# Mutating a nanobody against a Salipiger aestuarii repeat protein

The target was a TIGR01451 family repeat protein from Salipiger aestuarii, possibly a single domain of it.

Target sequence: MPTKHDIPDYRHGETLQLSVTLSNDGGPVTSGTVVFRAGQRGQAALVELPLTHAGSGLWTLDANASALAPLTSGAVFGYEIWETASARVFLTGELRVNRSLSVPT

Starting nanobody, numbered sequentially: QVQLVESGGGLVQAGGSLRLSCAASGSSGLFIPMGWYRQAPGKQRDFLAVITDTGTANYADSVKGRFTISRDNAKNTAYLQMNSLKVEDTAVYYCAAKIAFTEDPDYWGQGTQVTVSS

All structures and effects on binding described here came from computation rather than experiment.

## 1. E103G

E103G, in the nanobody's CDR3, was predicted to be harmful. It removed a negative charge and made the loop more flexible, but neither version could be placed reliably on the target, so contacts could not explain the loss. The starting sequence remained the current lead.

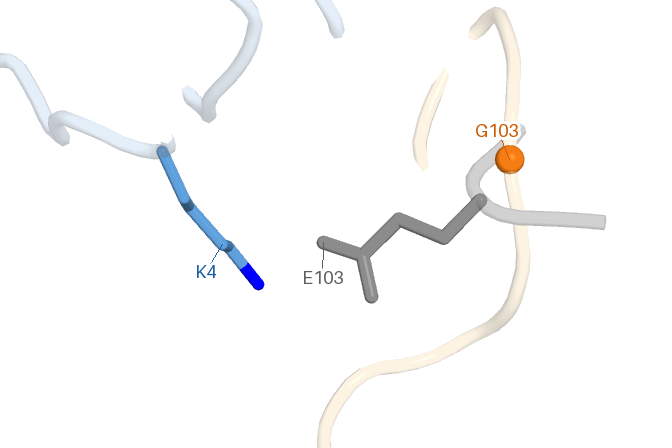
E103G is shown with target Lys4, with the old side chain in gray, the new one in orange and target residues in blue. Throughout, dashed lines are the polar contacts of just the one model drawn; the description keeps to bonds found in a majority of the models.

## 2. D53E

With D53E in CDR2, predicted affinity increased, and this design became the current lead. The complex had been poorly defined with Asp53. Glu53 formed a salt bridge with target Arg37, rested against Ala44 and hydrogen-bonded to the Ala45 backbone. Its extra methylene probably let the same negative charge reach these partners.

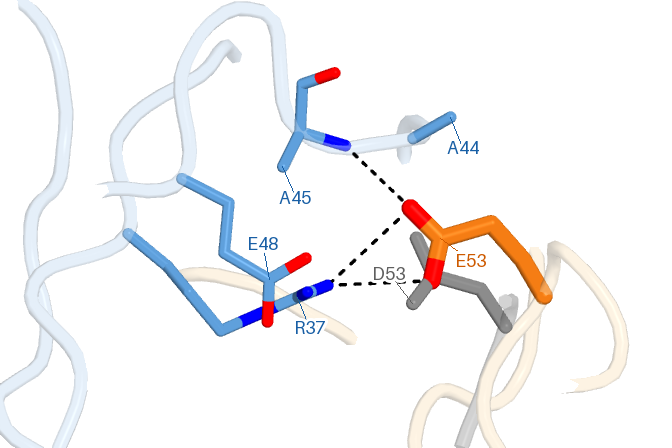
D53E is shown with target Arg37, Ala44, Ala45 and Glu48.

## 3. P33R

P33R in CDR1 brought a large predicted gain and was carried forward with D53E. Pro33 had lain against target Trp82 and Ala87. Arg33 kept the Trp82 contact and added a salt bridge to Glu80, while the nanobody's Lys98 lost its own bridge to that residue. The backbone of nanobody Ile32 also gained a hydrogen bond to target Arg37.

Arginine plausibly suited this spot because its long stem can lie against an aromatic ring while its tip pairs with an acid. That apparently outweighed sitting near the positive Arg37.

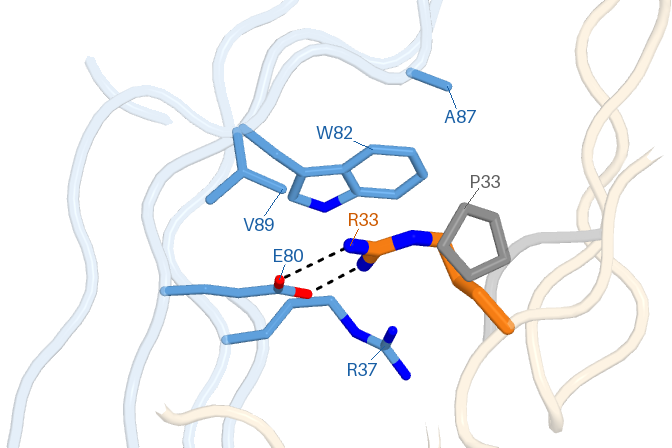
P33R is shown with target Arg37, Glu80, Trp82, Ala87 and Val89.

## 4. I32T

The CDR1 mutation I32T underperformed badly in silico and was dropped. The Ile32 backbone had hydrogen-bonded to target Arg37, whereas Thr32 only grazed Arg37 and Gln43. In CDR3, Ile99 lost its hold on target Arg41 and Gly42, with Ala100 and Thr102 taking over. The larger, nonpolar isoleucine may have helped position both nanobody loops.

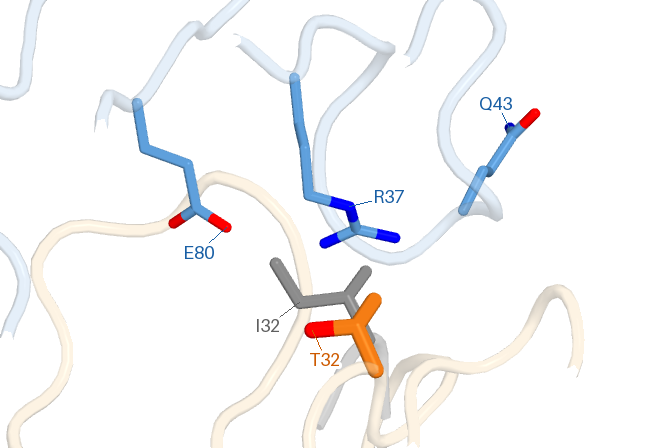
I32T is shown with target Arg37, Gln43 and Glu80.

## 5. T52S/F101L

Predicted affinity decreased sharply with T52S/F101L, leaving the current lead unchanged. In CDR2, Thr52 had touched target Arg37 and Trp82, while serine, a methyl group smaller, made no lasting contact. In CDR3, Phe101 had covered the target from Arg37 to Gln40, along with Ala45, Gly78, Tyr79 and Glu80. Leu101 lost Gln40 and Ala45 but gained a backbone hydrogen bond to Thr92. Either mutation could have caused the decrease.

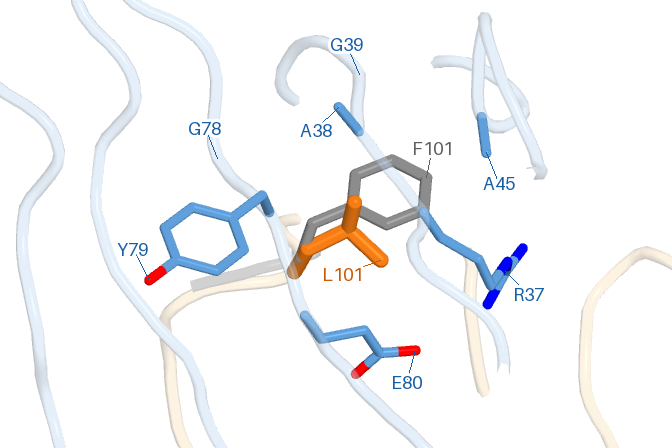
F101L is shown with target Arg37 to Gly39, Ala45 and Gly78 to Glu80.

## 6. E53Q/T102S

E53Q/T102S produced a large predicted loss and was discarded. Neutral Gln53 kept only a hydrogen bond to target Arg37, giving up the salt bridge and the Ala44 and Ala45 contacts. In CDR3, Thr102 had rested on target Gly78, but Ser102 hydrogen-bonded to Arg41 instead. The nanobody shifted, and its Arg33 lost the bridge to target Glu80. Removing the acid was a plausible cause, although it was not tested alone.

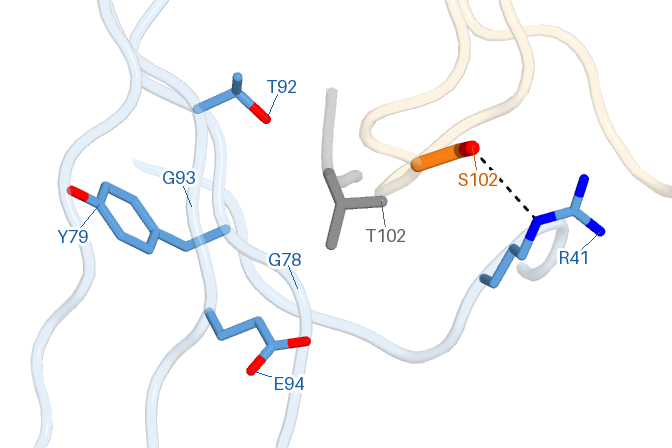
T102S is shown with target Arg41, Gly78, Tyr79 and Thr92 to Glu94.

## 7. F101L/Y107I

Two CDR3 mutations, F101L/Y107I, were together predicted to be very harmful and were not kept. Leu101 again missed target Gln40 and Ala45. Tyr107 had hydrogen-bonded to target Arg41, which an isoleucine side chain cannot do, and nanobody Ile99 also lost contact with that arginine. Both designs containing Leu101 fared poorly, but each carried a second mutation.

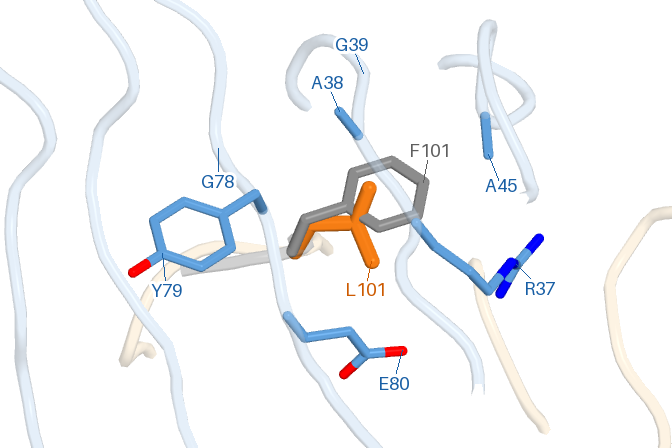
F101L is shown with target Arg37 to Gly39, Ala45 and Gly78 to Glu80.

## 8. V50Y

V50Y in CDR2 fell far below the current lead in silico and was set aside. Tyr50 retained valine's contacts with target Trp82 and Ala87, and it also reached Thr84, hydrogen-bonding to its backbone. However, nanobody Phe47 lost target Ala87, while nanobody Thr52 and the Ile32 backbone lost their links to target Arg37. The bulky ring may have gained its contacts by displacing its neighbors.

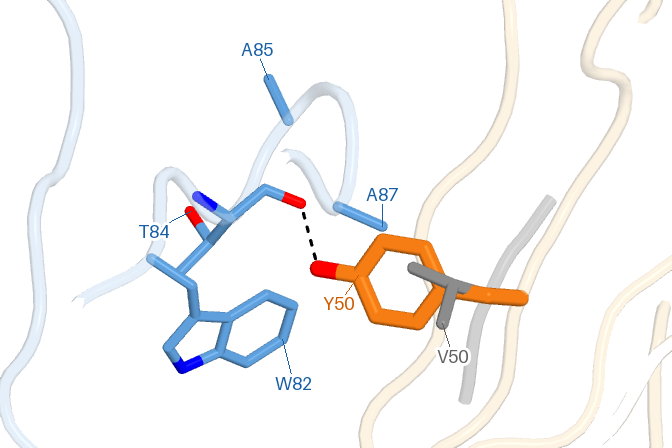
V50Y is shown with target Trp82, Thr84, Ala85 and Ala87.

## 9. F101V

F101V alone caused a steep decrease in predicted affinity, so Phe101 stayed. Val101 kept target Gly78, Tyr79 and Glu80 and made a backbone hydrogen bond to Thr92, but no longer reached Arg37 to Gln40 or Ala45. Nanobody Leu30 and Ile32 also lost contacts. The smaller footprint was evident, though it did not establish the cause.

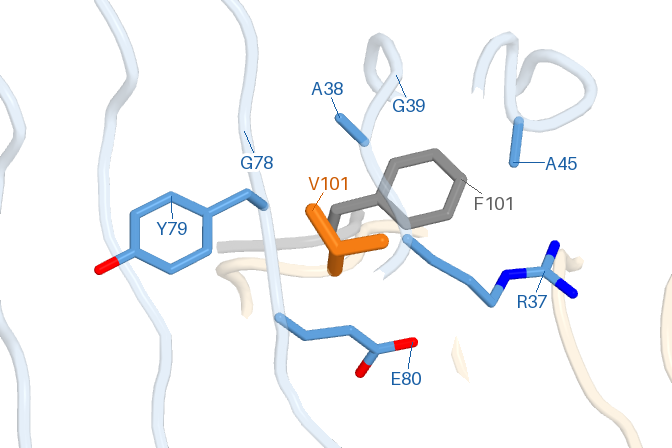
F101V is shown with target Arg37 to Gly39, Ala45 and Gly78 to Glu80.

## 10. G29N/F101N

A large predicted loss followed G29N/F101N, and neither mutation was retained. In CDR1, Asn29 settled against target Gly42, which Gly29 had only brushed. Asn101 traded much of the ring's broad coverage for hydrogen bonds to the target backbone at Gly39, Gln40 and Gln43. Nanobody Val50 also lost target Trp82. The new polar bonds may not have repaid the cost of shedding water, but the two mutations' effects could not be separated.

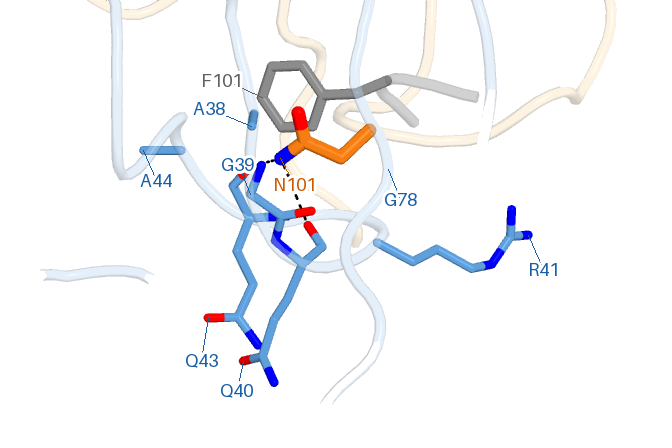
F101N is shown with target Ala38 to Arg41, Gln43, Ala44 and Gly78.

## 11. F101P

F101P was predicted to be harmless but offered no gain, so the current lead kept Phe101. Like valine, proline touched only target Gly78, Tyr79 and Glu80, and the bond between the nanobody's Ile32 backbone and target Arg37 disappeared. The contacts therefore did not explain why proline fared so much better than valine. Its ring might have compensated by stiffening CDR3.

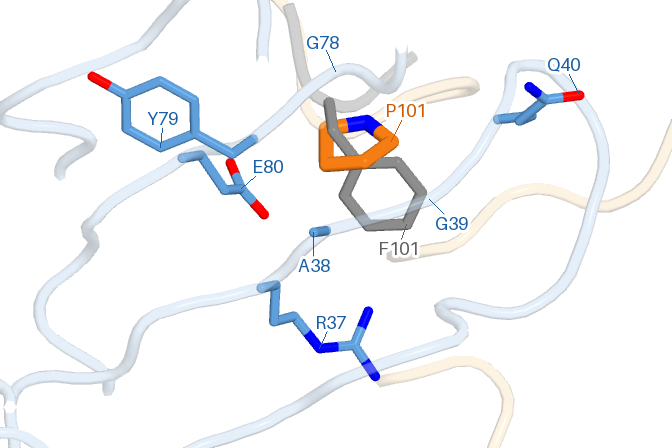
F101P is shown with target Arg37 to Gln40 and Gly78 to Glu80.

## 12. N58Y/A100S

N58Y/A100S outperformed the current lead in silico and replaced it. In CDR2, Asn58 had touched only target Thr84, while Tyr58 also reached Trp82. In CDR3, Ser100 kept just a faint trace of alanine's contact with target Arg41. The nanobody's framework residue Phe47 gained contact with target Ala85. Aromatic packing against Trp82 could account for the improvement, but neither mutation was tested separately.

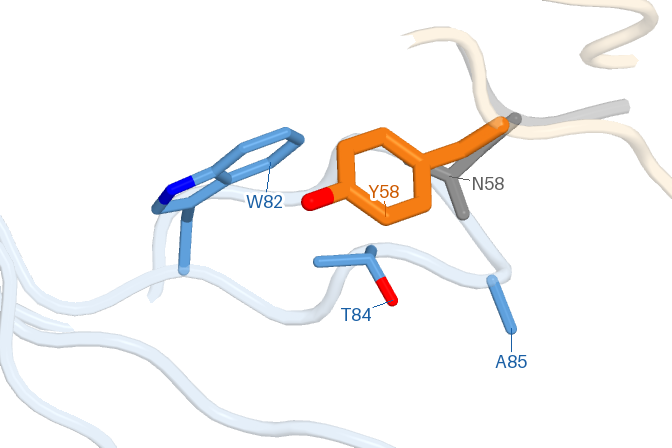
N58Y is shown with target Trp82, Thr84 and Ala85.

## 13. I99A/F101N

I99A/F101N, both in CDR3, lowered predicted affinity greatly and was rejected. Ile99 had nestled against target Arg41 and Gly42, sharing a backbone hydrogen bond with the latter, whereas Ala99 had no stable partner. The nanobody moved, and Asn101 left the phenylalanine's site for target Pro2 and Val89. Removing both large hydrophobic side chains probably left the loop poorly anchored.

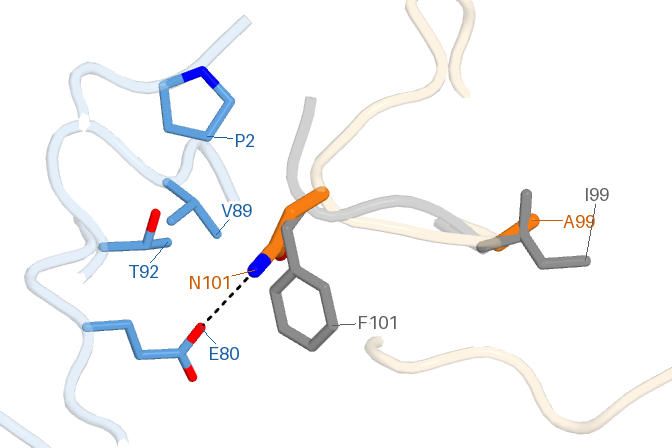
I99A/F101N is shown with target Pro2, Glu80, Val89 and Thr92, with the old nanobody superimposed on the new pose.

## 14. T56S/K98R

T56S/K98R left predicted affinity essentially unchanged and was not adopted. Neither threonine nor serine at CDR2 position 56 engaged the target consistently. In CDR3, Lys98 had only skimmed target Glu80 and Val89, while Arg98 formed a salt bridge with Glu80. Meanwhile, nanobody Phe101 lost the backbone hydrogen bond to target Thr92 that it made in the current lead.

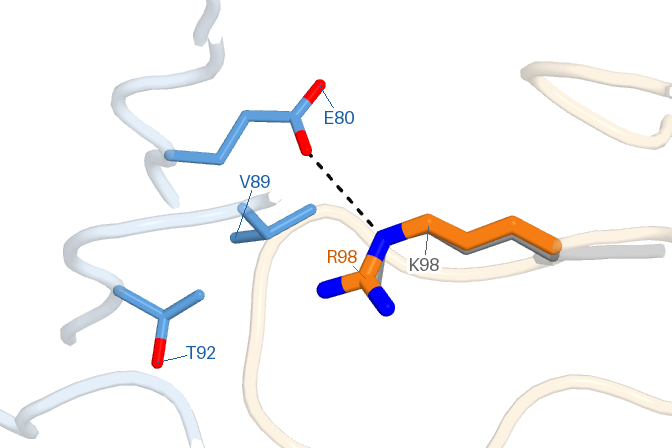
K98R is shown with target Glu80, Val89 and Thr92.

## 15. K98R

On its own, K98R was predicted to be neutral, and the current lead stood. Arg98 bridged to target Glu80 and leaned on Val89, while nanobody Phe101 exchanged its Thr92 hydrogen bond for one to the Glu80 backbone. Since nanobody Arg33 already paired with Glu80 in the current lead, another positive partner may have added little.

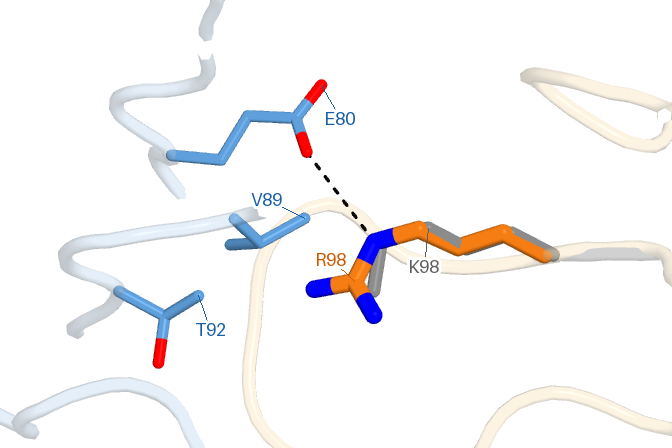
K98R is shown with target Glu80, Val89 and Thr92.

## 16. G29S/K98R

G29S/K98R performed about as well as the current lead in silico and did not displace it. Ser29 touched target Gly42 more firmly than glycine had. Arg98 again engaged target Glu80 and Val89, and nanobody Phe101 again lost its bond to Thr92. Comparison with K98R alone suggested that Ser29 made little difference.

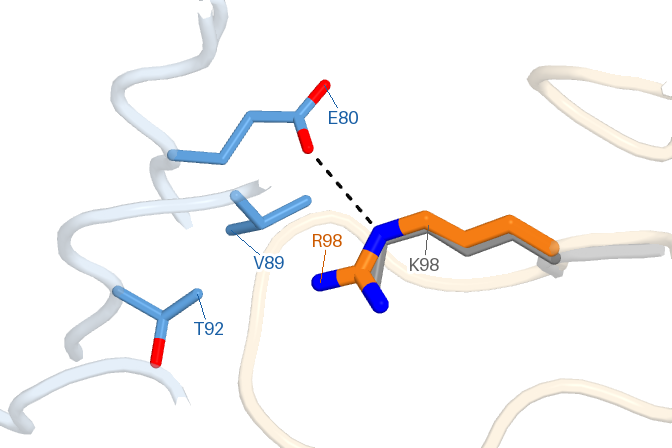
K98R is shown with target Glu80, Val89 and Thr92.

## What the predictions favor

The best design was the twelfth, carrying P33R/D53E/N58Y/A100S. It far outperformed the starting nanobody in silico and had a confidently modelled interface.

Final sequence: QVQLVESGGGLVQAGGSLRLSCAASGSSGLFIRMGWYRQAPGKQRDFLAVITETGTAYYADSVKGRFTISRDNAKNTAYLQMNSLKVEDTAVYYCAAKISFTEDPDYWGQGTQVTVSS

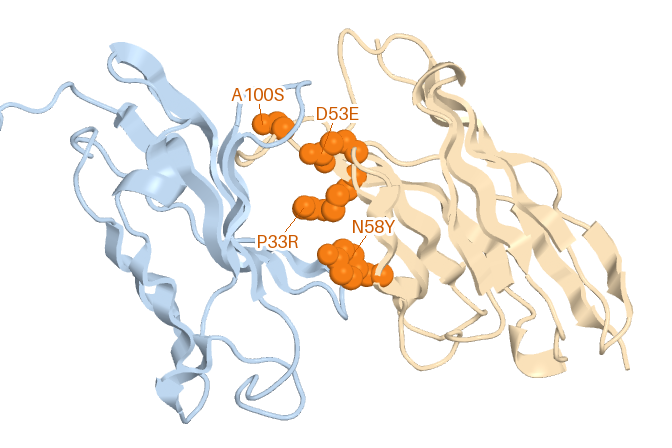
The final complex is shown with the target in pale blue, the nanobody in pale orange and the mutated side chains as orange spheres.

The predictions favored long, complementary charges facing the target's strands: nanobody Glu53 for Arg37, and nanobody Arg33 for Glu80. Around target Trp82 and the nearby Thr84 to Ala87, they favored close packing by the nanobody's aromatic Phe47 and Tyr58 and compact Val50 and Thr52.

The target loop from Gln40 to Ala45 was held by hydrophobic Leu30 and Ile99 of the nanobody, both hydrogen-bonding to the Gly42 backbone, while its Asp104 paired with target Arg41. Nanobody Phe101 spanned the strands around target Gly39 and Gly78, and proline was the only replacement tried that matched it.

The predictions argued against Thr32, Tyr50, Val101 and Gly103 in the nanobody and, less conclusively because they came in pairs, against neutralizing Glu53, trimming Thr52 or Ile99, or placing leucine or asparagine at position 101. Added contacts alone were not enough: an extra salt bridge to target Glu80 brought no predicted gain, and a bulky residue that disturbed its neighbors brought a large predicted loss.